# Editing a minibinder against a Corynebacterium glycosyltransferase

The target is a glycosyltransferase from Corynebacterium sp. 13CS0277, possibly a single domain of it.

Target sequence: MRYPRRKRGYTQDMLSIREAAALVEPFFAGFPLSKYVMRHDDDIVFCPHSPQMVVGLHPVGVHRRTGELFIRTSSAAEFPDWYWNGTWELMEDAIADEESRS

Starting binder sequence: SEEERKEGLTDFLVVIINGMLSAVVNDPENDEETKKDLEEIKRLVAELFSAKDLEGQLAKIEKLVEKILKRLPDNKGYQDLLEFVKRAKKEAAQ

This is the structural model for those sequences.
Amino acid sequence: MRYPRRKRGYTQDMLSIREAAALVEPFFAGFPLSKYVMRHDDDIVFCPHSPQMVVGLHPVGVHRRTGELFIRTSSAAEFPDWYWNGTWELMEDAIADEESRS
Amino acid sequence: SEEERKEGLTDFLVVIINGMLSAVVNDPENDEETKKDLEEIKRLVAELFSAKDLEGQLAKIEKLVEKILKRLPDNKGYQDLLEFVKRAKKEAAQ
């Protein structure tokens, strides 16, 4: 199920980082989000901050143009190369960066 | 910054490795020695948040997974875990 866009009349078809974070937060079972995110093209990956093993707890990514979530929970062979080659950055910095461009 | 990259990478690694551990923790092939190795791996993973040497800590985890795989060489779950930890160690070395 896609997250509907709320901004009518804009040419941008992409969820903000804050909107994407709100979409993934329910999947983290009350654990706080890591303050770090990884952006790649129009995608963004969020992590929970949990030192303990919790069944079903994993990173959740957002395809920001569609609102679709993607979950990567199994074999490392299935991870796209950009999971490894991307840069983790403070979410606040990524938000500020995008807001400075609009 | 390099500090931000390592902290974000650590959050990512911990949640993924713990997810992989959850897939093997109840594997019927685990003997008592393997269960002891798993408890040590869990401890080392939690300590990644305070590790001064991320690569070195991952190497300790790698060696324990290799020890398990010597006993259970065809176990897919531990094979996948080893593959992930080896790649993570390579990324931490950069």

Every structure and binding outcome here is a prediction, with no measurement behind it.

## Design 1: V15I

If we introduce V15I, predicted binding holds steady. V15, in the binder's first helix, rests against target P48, L57, H58 and P59. Isoleucine keeps these partners and reaches C47 too, while binder F12 loses touch with target C47 and Y83. The extra carbon seems to redistribute packing without adding to it. The starting binder remains the incumbent.

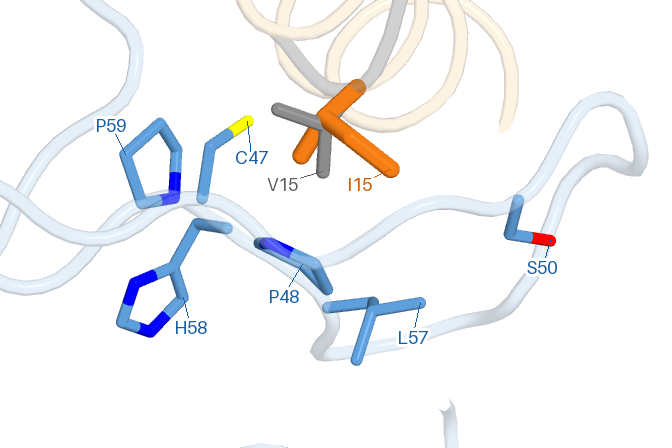
V15I beside target C47, P48, L57, H58 and P59, with the old side chain gray, the new one orange and target residues blue. These views use one predicted model apiece and draw its polar contacts as dashes; a bond that most other predictions lack is treated as absent in the text.

## Design 2: F84Y

On the matter of F84Y, predicted binding suffers. F84, in the binder's fourth helix, lies against target A76, F79 and W84. Tyrosine hydrogen-bonds to target Y83 but keeps only W84 of the old partners. In this pose, satisfying the hydroxyl appears to cost hydrophobic contact. The edit is dropped.

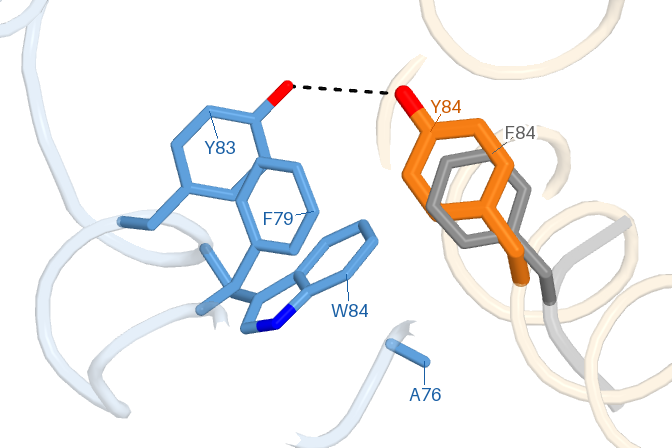
F84Y with target A76, F79, Y83 and W84.

## Design 3: E4Y

For E4Y, the predicted effect on binding is neutral. E4, near the start of the first helix, touches target Y36 and L90 and sits close to the like-charged target D93. Tyrosine preserves the packing and removes that charge pairing, so any repulsion probably matters little. The incumbent keeps E4.

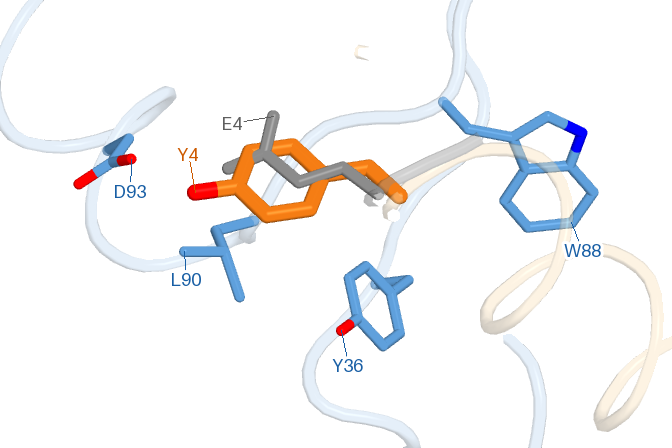
E4Y near target Y36, W88, L90 and D93.

## Design 4: E4K+D11L+E83R+A88M

The modelled interface after E4K+D11L+E83R+A88M is plausibly far less stable. No reliable bound arrangement emerges, so the new contacts cannot be read. Leucine cannot make the hydrogen bonds that binder D11 forms with target S34 and H49, methionine adds bulk beside target W84, and the other edits reverse charges near target D93 and A77. The cause cannot be singled out, and none is kept.

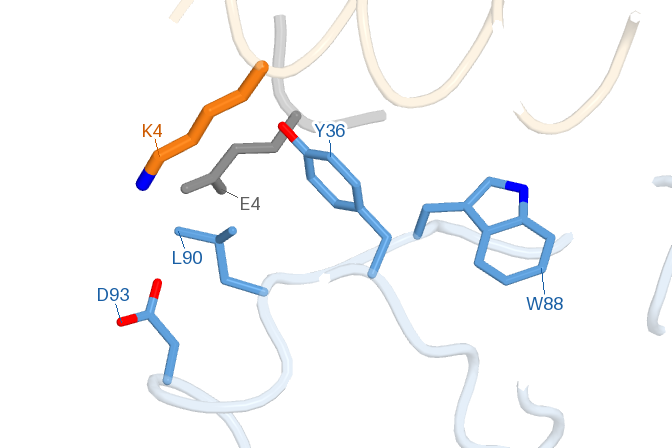
The E4K site with target Y36, W88, L90 and D93.

## Design 5: V15S+E91K

Here is the binder carrying V15S+E91K, which is predicted to outperform the incumbent. Serine still touches target P48 and P59 but gives up L57 and H58. Lysine, in a loop after the fourth helix, stays against target W84 and adds a hydrogen bond to its backbone.

Elsewhere, binder S22, V25 and A46 meet target V55, M53 and P51, respectively. A smaller residue at 15 may let the binder settle against this target loop, though the lysine could equally explain the gain. Both edits enter the new incumbent.

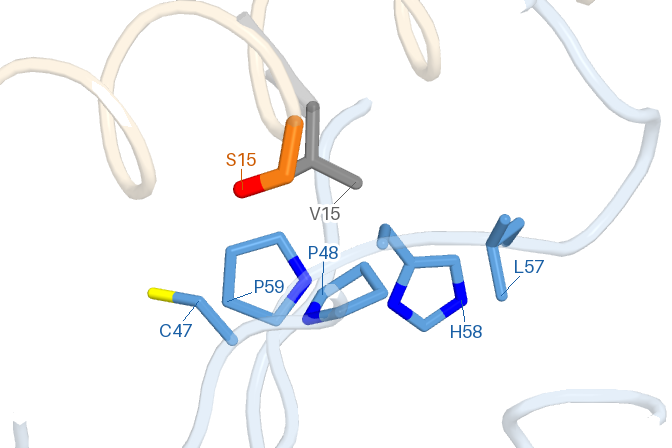
V15S among target C47, P48, L57, H58 and P59.

## Design 6: F84Y

In the presence of F84Y, now added to design 5, predicted binding appears unaffected. The ring keeps target A76 and F79, leaves W84, and hydrogen-bonds to the backbone of target R72 and S74. Polar gains may offset the lost aromatic contact. The contrast with design 2 suggests that this hydroxyl's value depends on its surroundings. Design 5 stays the incumbent.

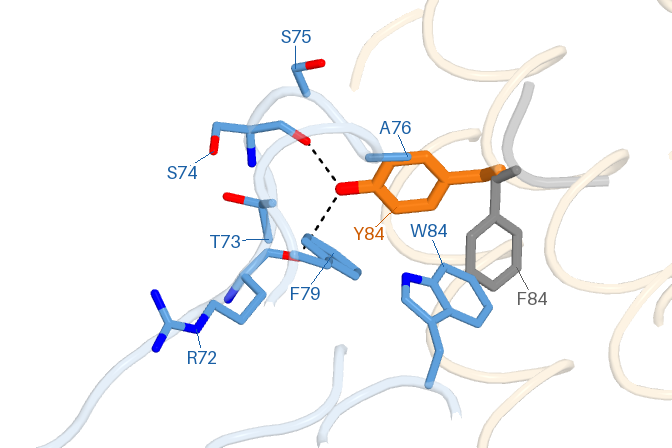
F84Y with target R72, S74, A76, F79 and W84.

## Design 7: F12S

If we introduce F12S, we see much looser predicted binding. F12, in the first helix, fills a largely hydrophobic site formed by target C47, P59, Y83 and W88. Serine reaches only W88, to which it hydrogen-bonds, and binder F84 also loses target A76 and F79. A small polar group evidently cannot replace the buried ring, and F12 stays.

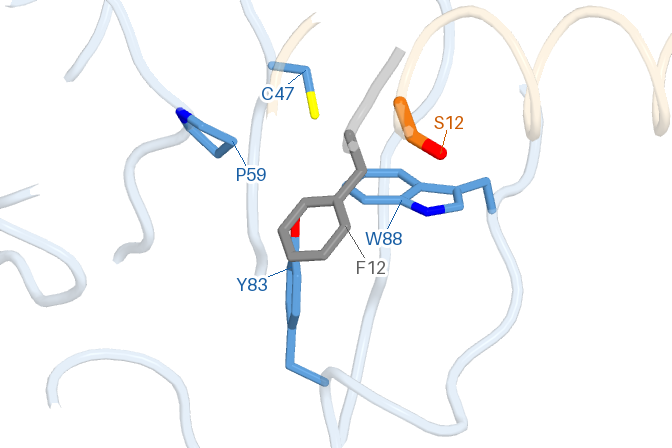
F12S at target C47, P59, Y83 and W88.

## Design 8: L9W+F12A

With L9W+F12A, predicted binding suffers. Binder L9 only grazes target W88, whereas tryptophan rests against it. Alanine at 12 also touches W88 but abandons target C47, P59 and Y83. The likely reading is that an aromatic ring one helical turn away does not make up for the vacated site. Neither edit is kept.

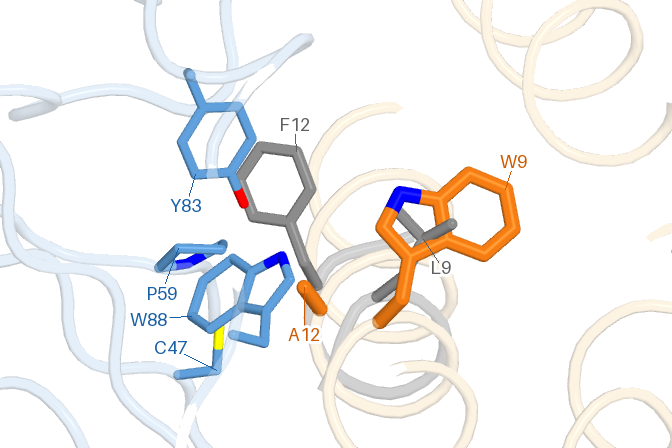
L9W+F12A with target C47, P59, Y83 and W88.

## Design 9: S15Q

For S15Q, the prediction is unfavorable. Glutamine retains serine's contacts with target P48 and P59 and adds a hydrogen bond to the backbone of S50, while binder K91 loses its packing against target W84. The local contacts do not explain the decline, although confining a long, flexible polar side chain may be costly. S15 stays.

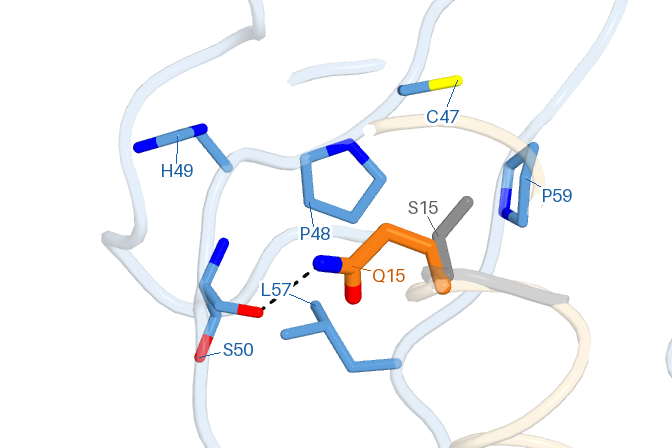
S15Q near target P48, H49, S50 and P59.

## Design 10: E4A+G8I

After E4A+G8I, the modelled interface is plausibly as stable as before. Alanine loses target L90 and only brushes Y36. Isoleucine, a turn further along the first helix, settles against target Y36 and W88, which glycine hardly reached. Binder E7 meanwhile loses its hydrogen bond and packing with target Y36. Gains and losses seem to cancel, and the incumbent is unchanged.

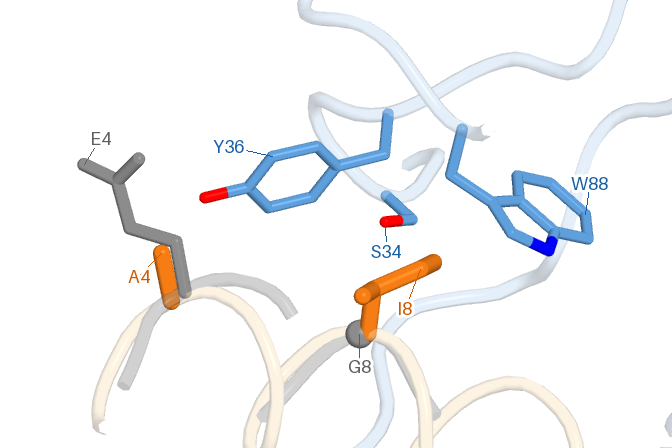
E4A+G8I near target S34, Y36 and W88, with the old binder laid onto the new pose.

## Design 11: L64S+E83T+F84Y+K91P

The binder carrying L64S+E83T+F84Y+K91P is predicted to bind the target better than the incumbent. Position 64, in the third helix, has no lasting target contact before or after. Threonine at 83 sits against target A76 and A77, where glutamate only skimmed A77. Tyrosine at 84 this time keeps target A76, F79 and W84 together, while proline gives up lysine's contacts with W84.

Binder M20 also gains target F79, and binder D80 hydrogen-bonds to the backbone of target S75. The fourth helix may be better seated, but no one edit can take the credit, and F84Y alone has not helped. All four pass into the new incumbent.

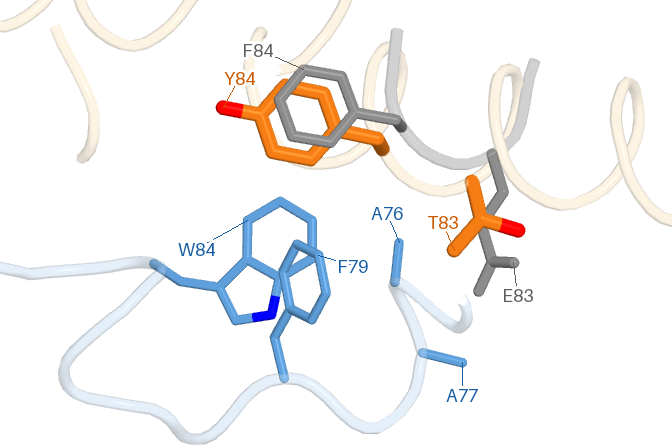
E83T+F84Y against target A76, A77, F79 and W84.

## Design 12: L21I+F49M

In the presence of L21I+F49M, computed binding appears unchanged. Isoleucine, late in the first helix, makes firmer contact with target M53 than leucine does. In the second helix, F49 covers target H49, S50 and P51, whereas methionine only grazes the first two. Binder N18 gains hydrogen bonds to the backbone of target V54 and L57. These shifts may balance along the loop, and neither edit is kept.

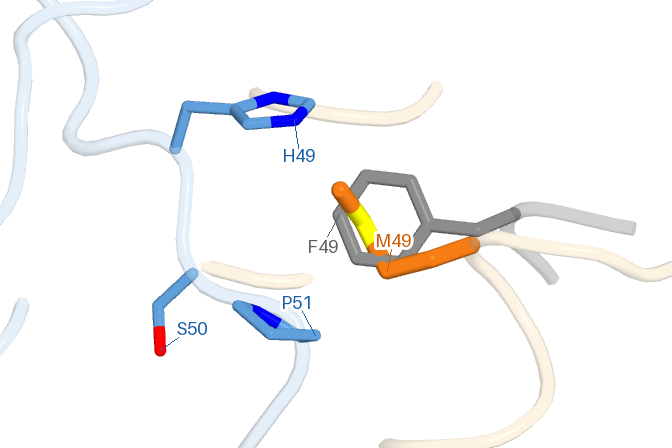
F49M beside target H49, S50 and P51.

## Design 13: L9V+D11V

If we introduce L9V+D11V, we can expect steady binding. Position 9 remains at the fringe of target W88. Valine at 11 forfeits aspartate's hydrogen bonds to target S34 and H49 and makes only glancing contacts nearby, while binder N18 gains a bond to the backbone of target P51. Aspartate's bonds thus look dispensable, perhaps because they barely repay the cost of stripping water from a charge. Design 11 remains the incumbent.

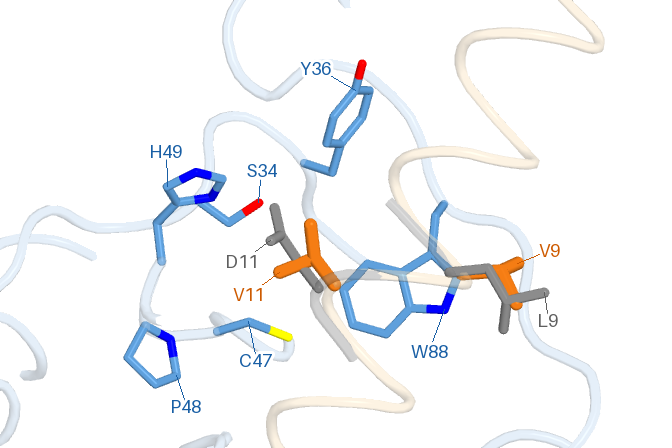
L9V+D11V with target S34, C47, P48, H49 and W88.

## Design 14: D11H

As for D11H, predicted binding improves. Histidine keeps the hydrogen bond to target S34, loses the one to H49, and lies against S34, H49 and now Y36. Its ring offers a polar edge and a flat face, which plausibly suits a site lined by a serine and aromatic side chains.

Further along, binder N18 gains hydrogen bonds to the backbone of target V54 and G56, though binder S15 loses target P48. This isolated edit gives the new incumbent.

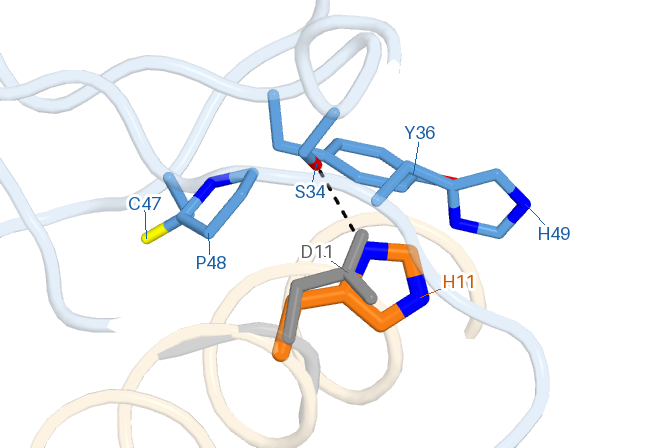
D11H among target S34, Y36, C47, P48 and H49.

## Design 15: R5D+H11E+F12I+S15N

For R5D+H11E+F12I+S15N, the prediction is strongly unfavorable. Aspartate loses arginine's contact with target T87. Glutamate hydrogen-bonds to target S34 and H49 but lacks histidine's contact with Y36. Isoleucine touches target Y36 and W88, leaving C47, P59 and Y83, and asparagine trades target H58 and P59 for C47 and a bond to the P48 backbone.

The binder shifts on the target. Losing F12 is a likely contributor, given design 7, but is not isolated here. The set is discarded.

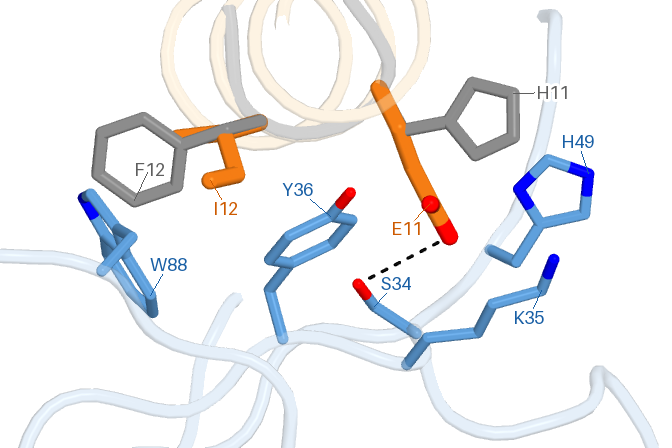
H11E+F12I near target S34, Y36, H49 and W88, with the old binder laid onto the new pose.

## Design 16: D80E

With D80E, the modelled interface is plausibly less stable. D80, in the fourth helix, nestles against target S74 and S75 and hydrogen-bonds to the backbone of S75 and A76. Glutamate retains only the S75 packing and the A76 bond. Binder M20 and T83 also lose target F79 and A76, respectively. Since the charge is the same, the added length probably spoils the fit. D80 stays.

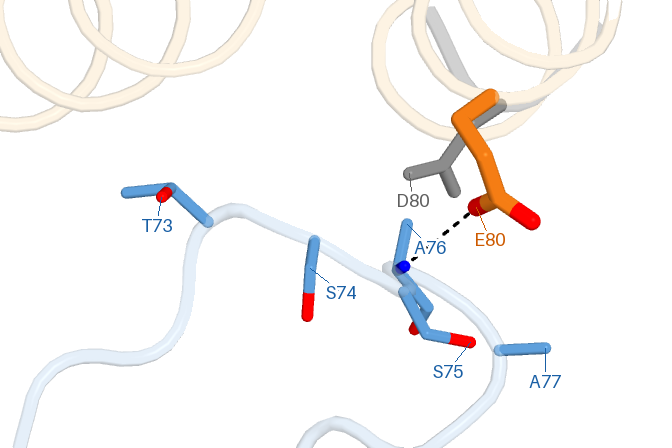
D80E beside target S74, S75, A76 and A77.

## Design 17: G8M+H11E+F12I+A23V

Here the binder carries G8M+H11E+F12I+A23V, and it is predicted to fall far short of the incumbent. Methionine reaches target K35, Y36 and H49, and valine reaches target S74, both from positions that had little or no contact. Glutamate bonds to target H49 but leaves S34 and Y36, while isoleucine loses target P59 and Y83. The added peripheral packing apparently cannot compensate for replacing the rings at 11 and 12, though individual effects are unresolved. None is carried forward.

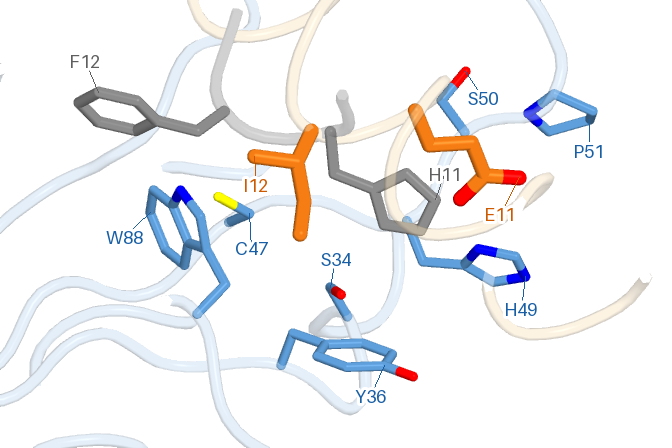
H11E+F12I with target S34, Y36, C47, H49 and W88.

## Design 18: G8N+I16V+L21V+K42R

In the presence of G8N+I16V+L21V+K42R, predicted binding appears greatly diminished. Asparagine adds a hydrogen bond to target S34 and touches Y36 and W88, but the other edits withdraw contact. Valine at 16 keeps target P59 and loses Y83, and valine at 21 no longer reaches target V55. Arginine, in the second helix, only brushes the target M53 that lysine rested against. Thinner hydrophobic packing is a plausible cause, and the incumbent stands.

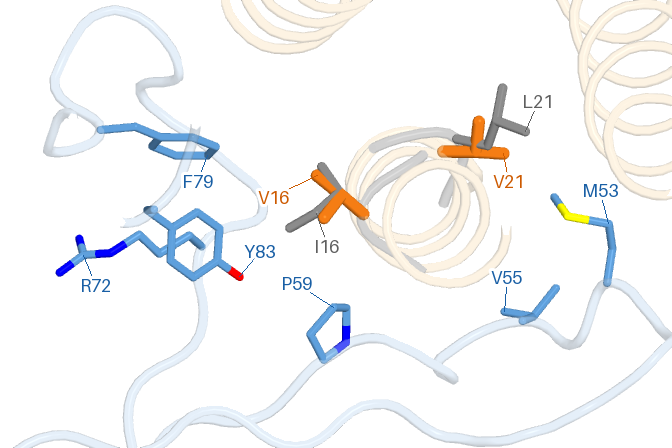
I16V+L21V near target M53, V55, P59, F79 and Y83.

## Design 19: L9M+I16L

If we introduce L9M+I16L, expected binding is much looser. Methionine touches target W88, as leucine does in the incumbent. Leucine at 16 keeps target P59 but exchanges Y83 for F79. Binder N18 loses its packing and hydrogen bond with target L57, and binder M20 loses target T73. Isoleucine's branching may help seat the first helix, although L9M could also contribute. Neither edit is kept.

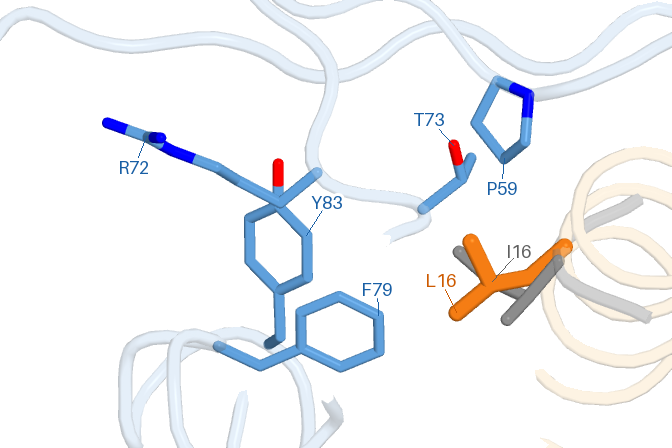
I16L with target P59, T73, F79 and Y83.

## The overall best design

Design 14 is the best, with a confidently modelled interface and predicted binding far better than at the start. It differs from the starting binder by D11H+V15S+L64S+E83T+F84Y+E91P.

Final binder sequence: SEEERKEGLTHFLVSIINGMLSAVVNDPENDEETKKDLEEIKRLVAELFSAKDLEGQLAKIEKSVEKILKRLPDNKGYQDLLTYVKRAKKPAAQ

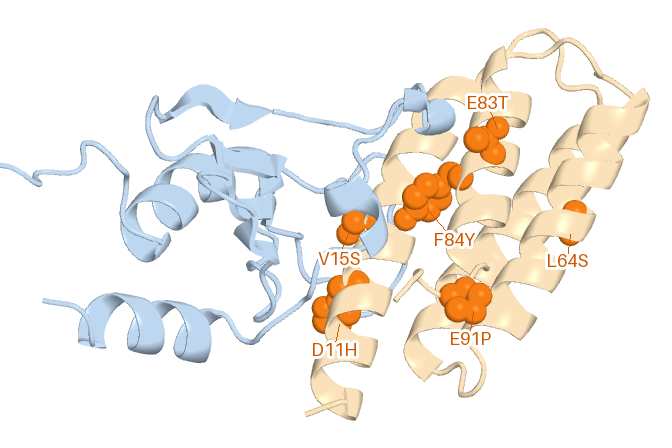
The final complex, with the target pale blue, the binder pale orange and the side chains that differ from the start as orange spheres.

## What this target wants from a binder

The predictions favor a first helix anchored by a large aromatic residue at 12, with phenylalanine spanning target C47, P59, Y83 and W88. Beside it they favor histidine at 11, against target S34, Y36 and H49, and isoleucine at 16, against target P59 and Y83. A compact residue suits 15, where serine does better than glutamine. Binder N18 bonds to the backbone of the target loop from V54 to L57, while binder L21, V25, V45 and A46 give target M53 and V55 hydrophobic cover.

On the fourth helix, the models favor the short carboxylate of D80 against the backbone of target S75 and A76. They also accommodate threonine at 83 and an aromatic ring at 84 spanning target A76, F79 and W84, with no clear benefit from tyrosine's hydroxyl alone. Binder positions 4 and 49 appear more tolerant.

The predictions argue against shrinking F12 or lengthening S15 to glutamine or D80 to glutamate. Replacing I16 and placing glutamate at 11 also look risky, though both appear only alongside other edits. Throughout, a new hydrogen bond or peripheral contact seldom makes up for lost packing at the center of the interface.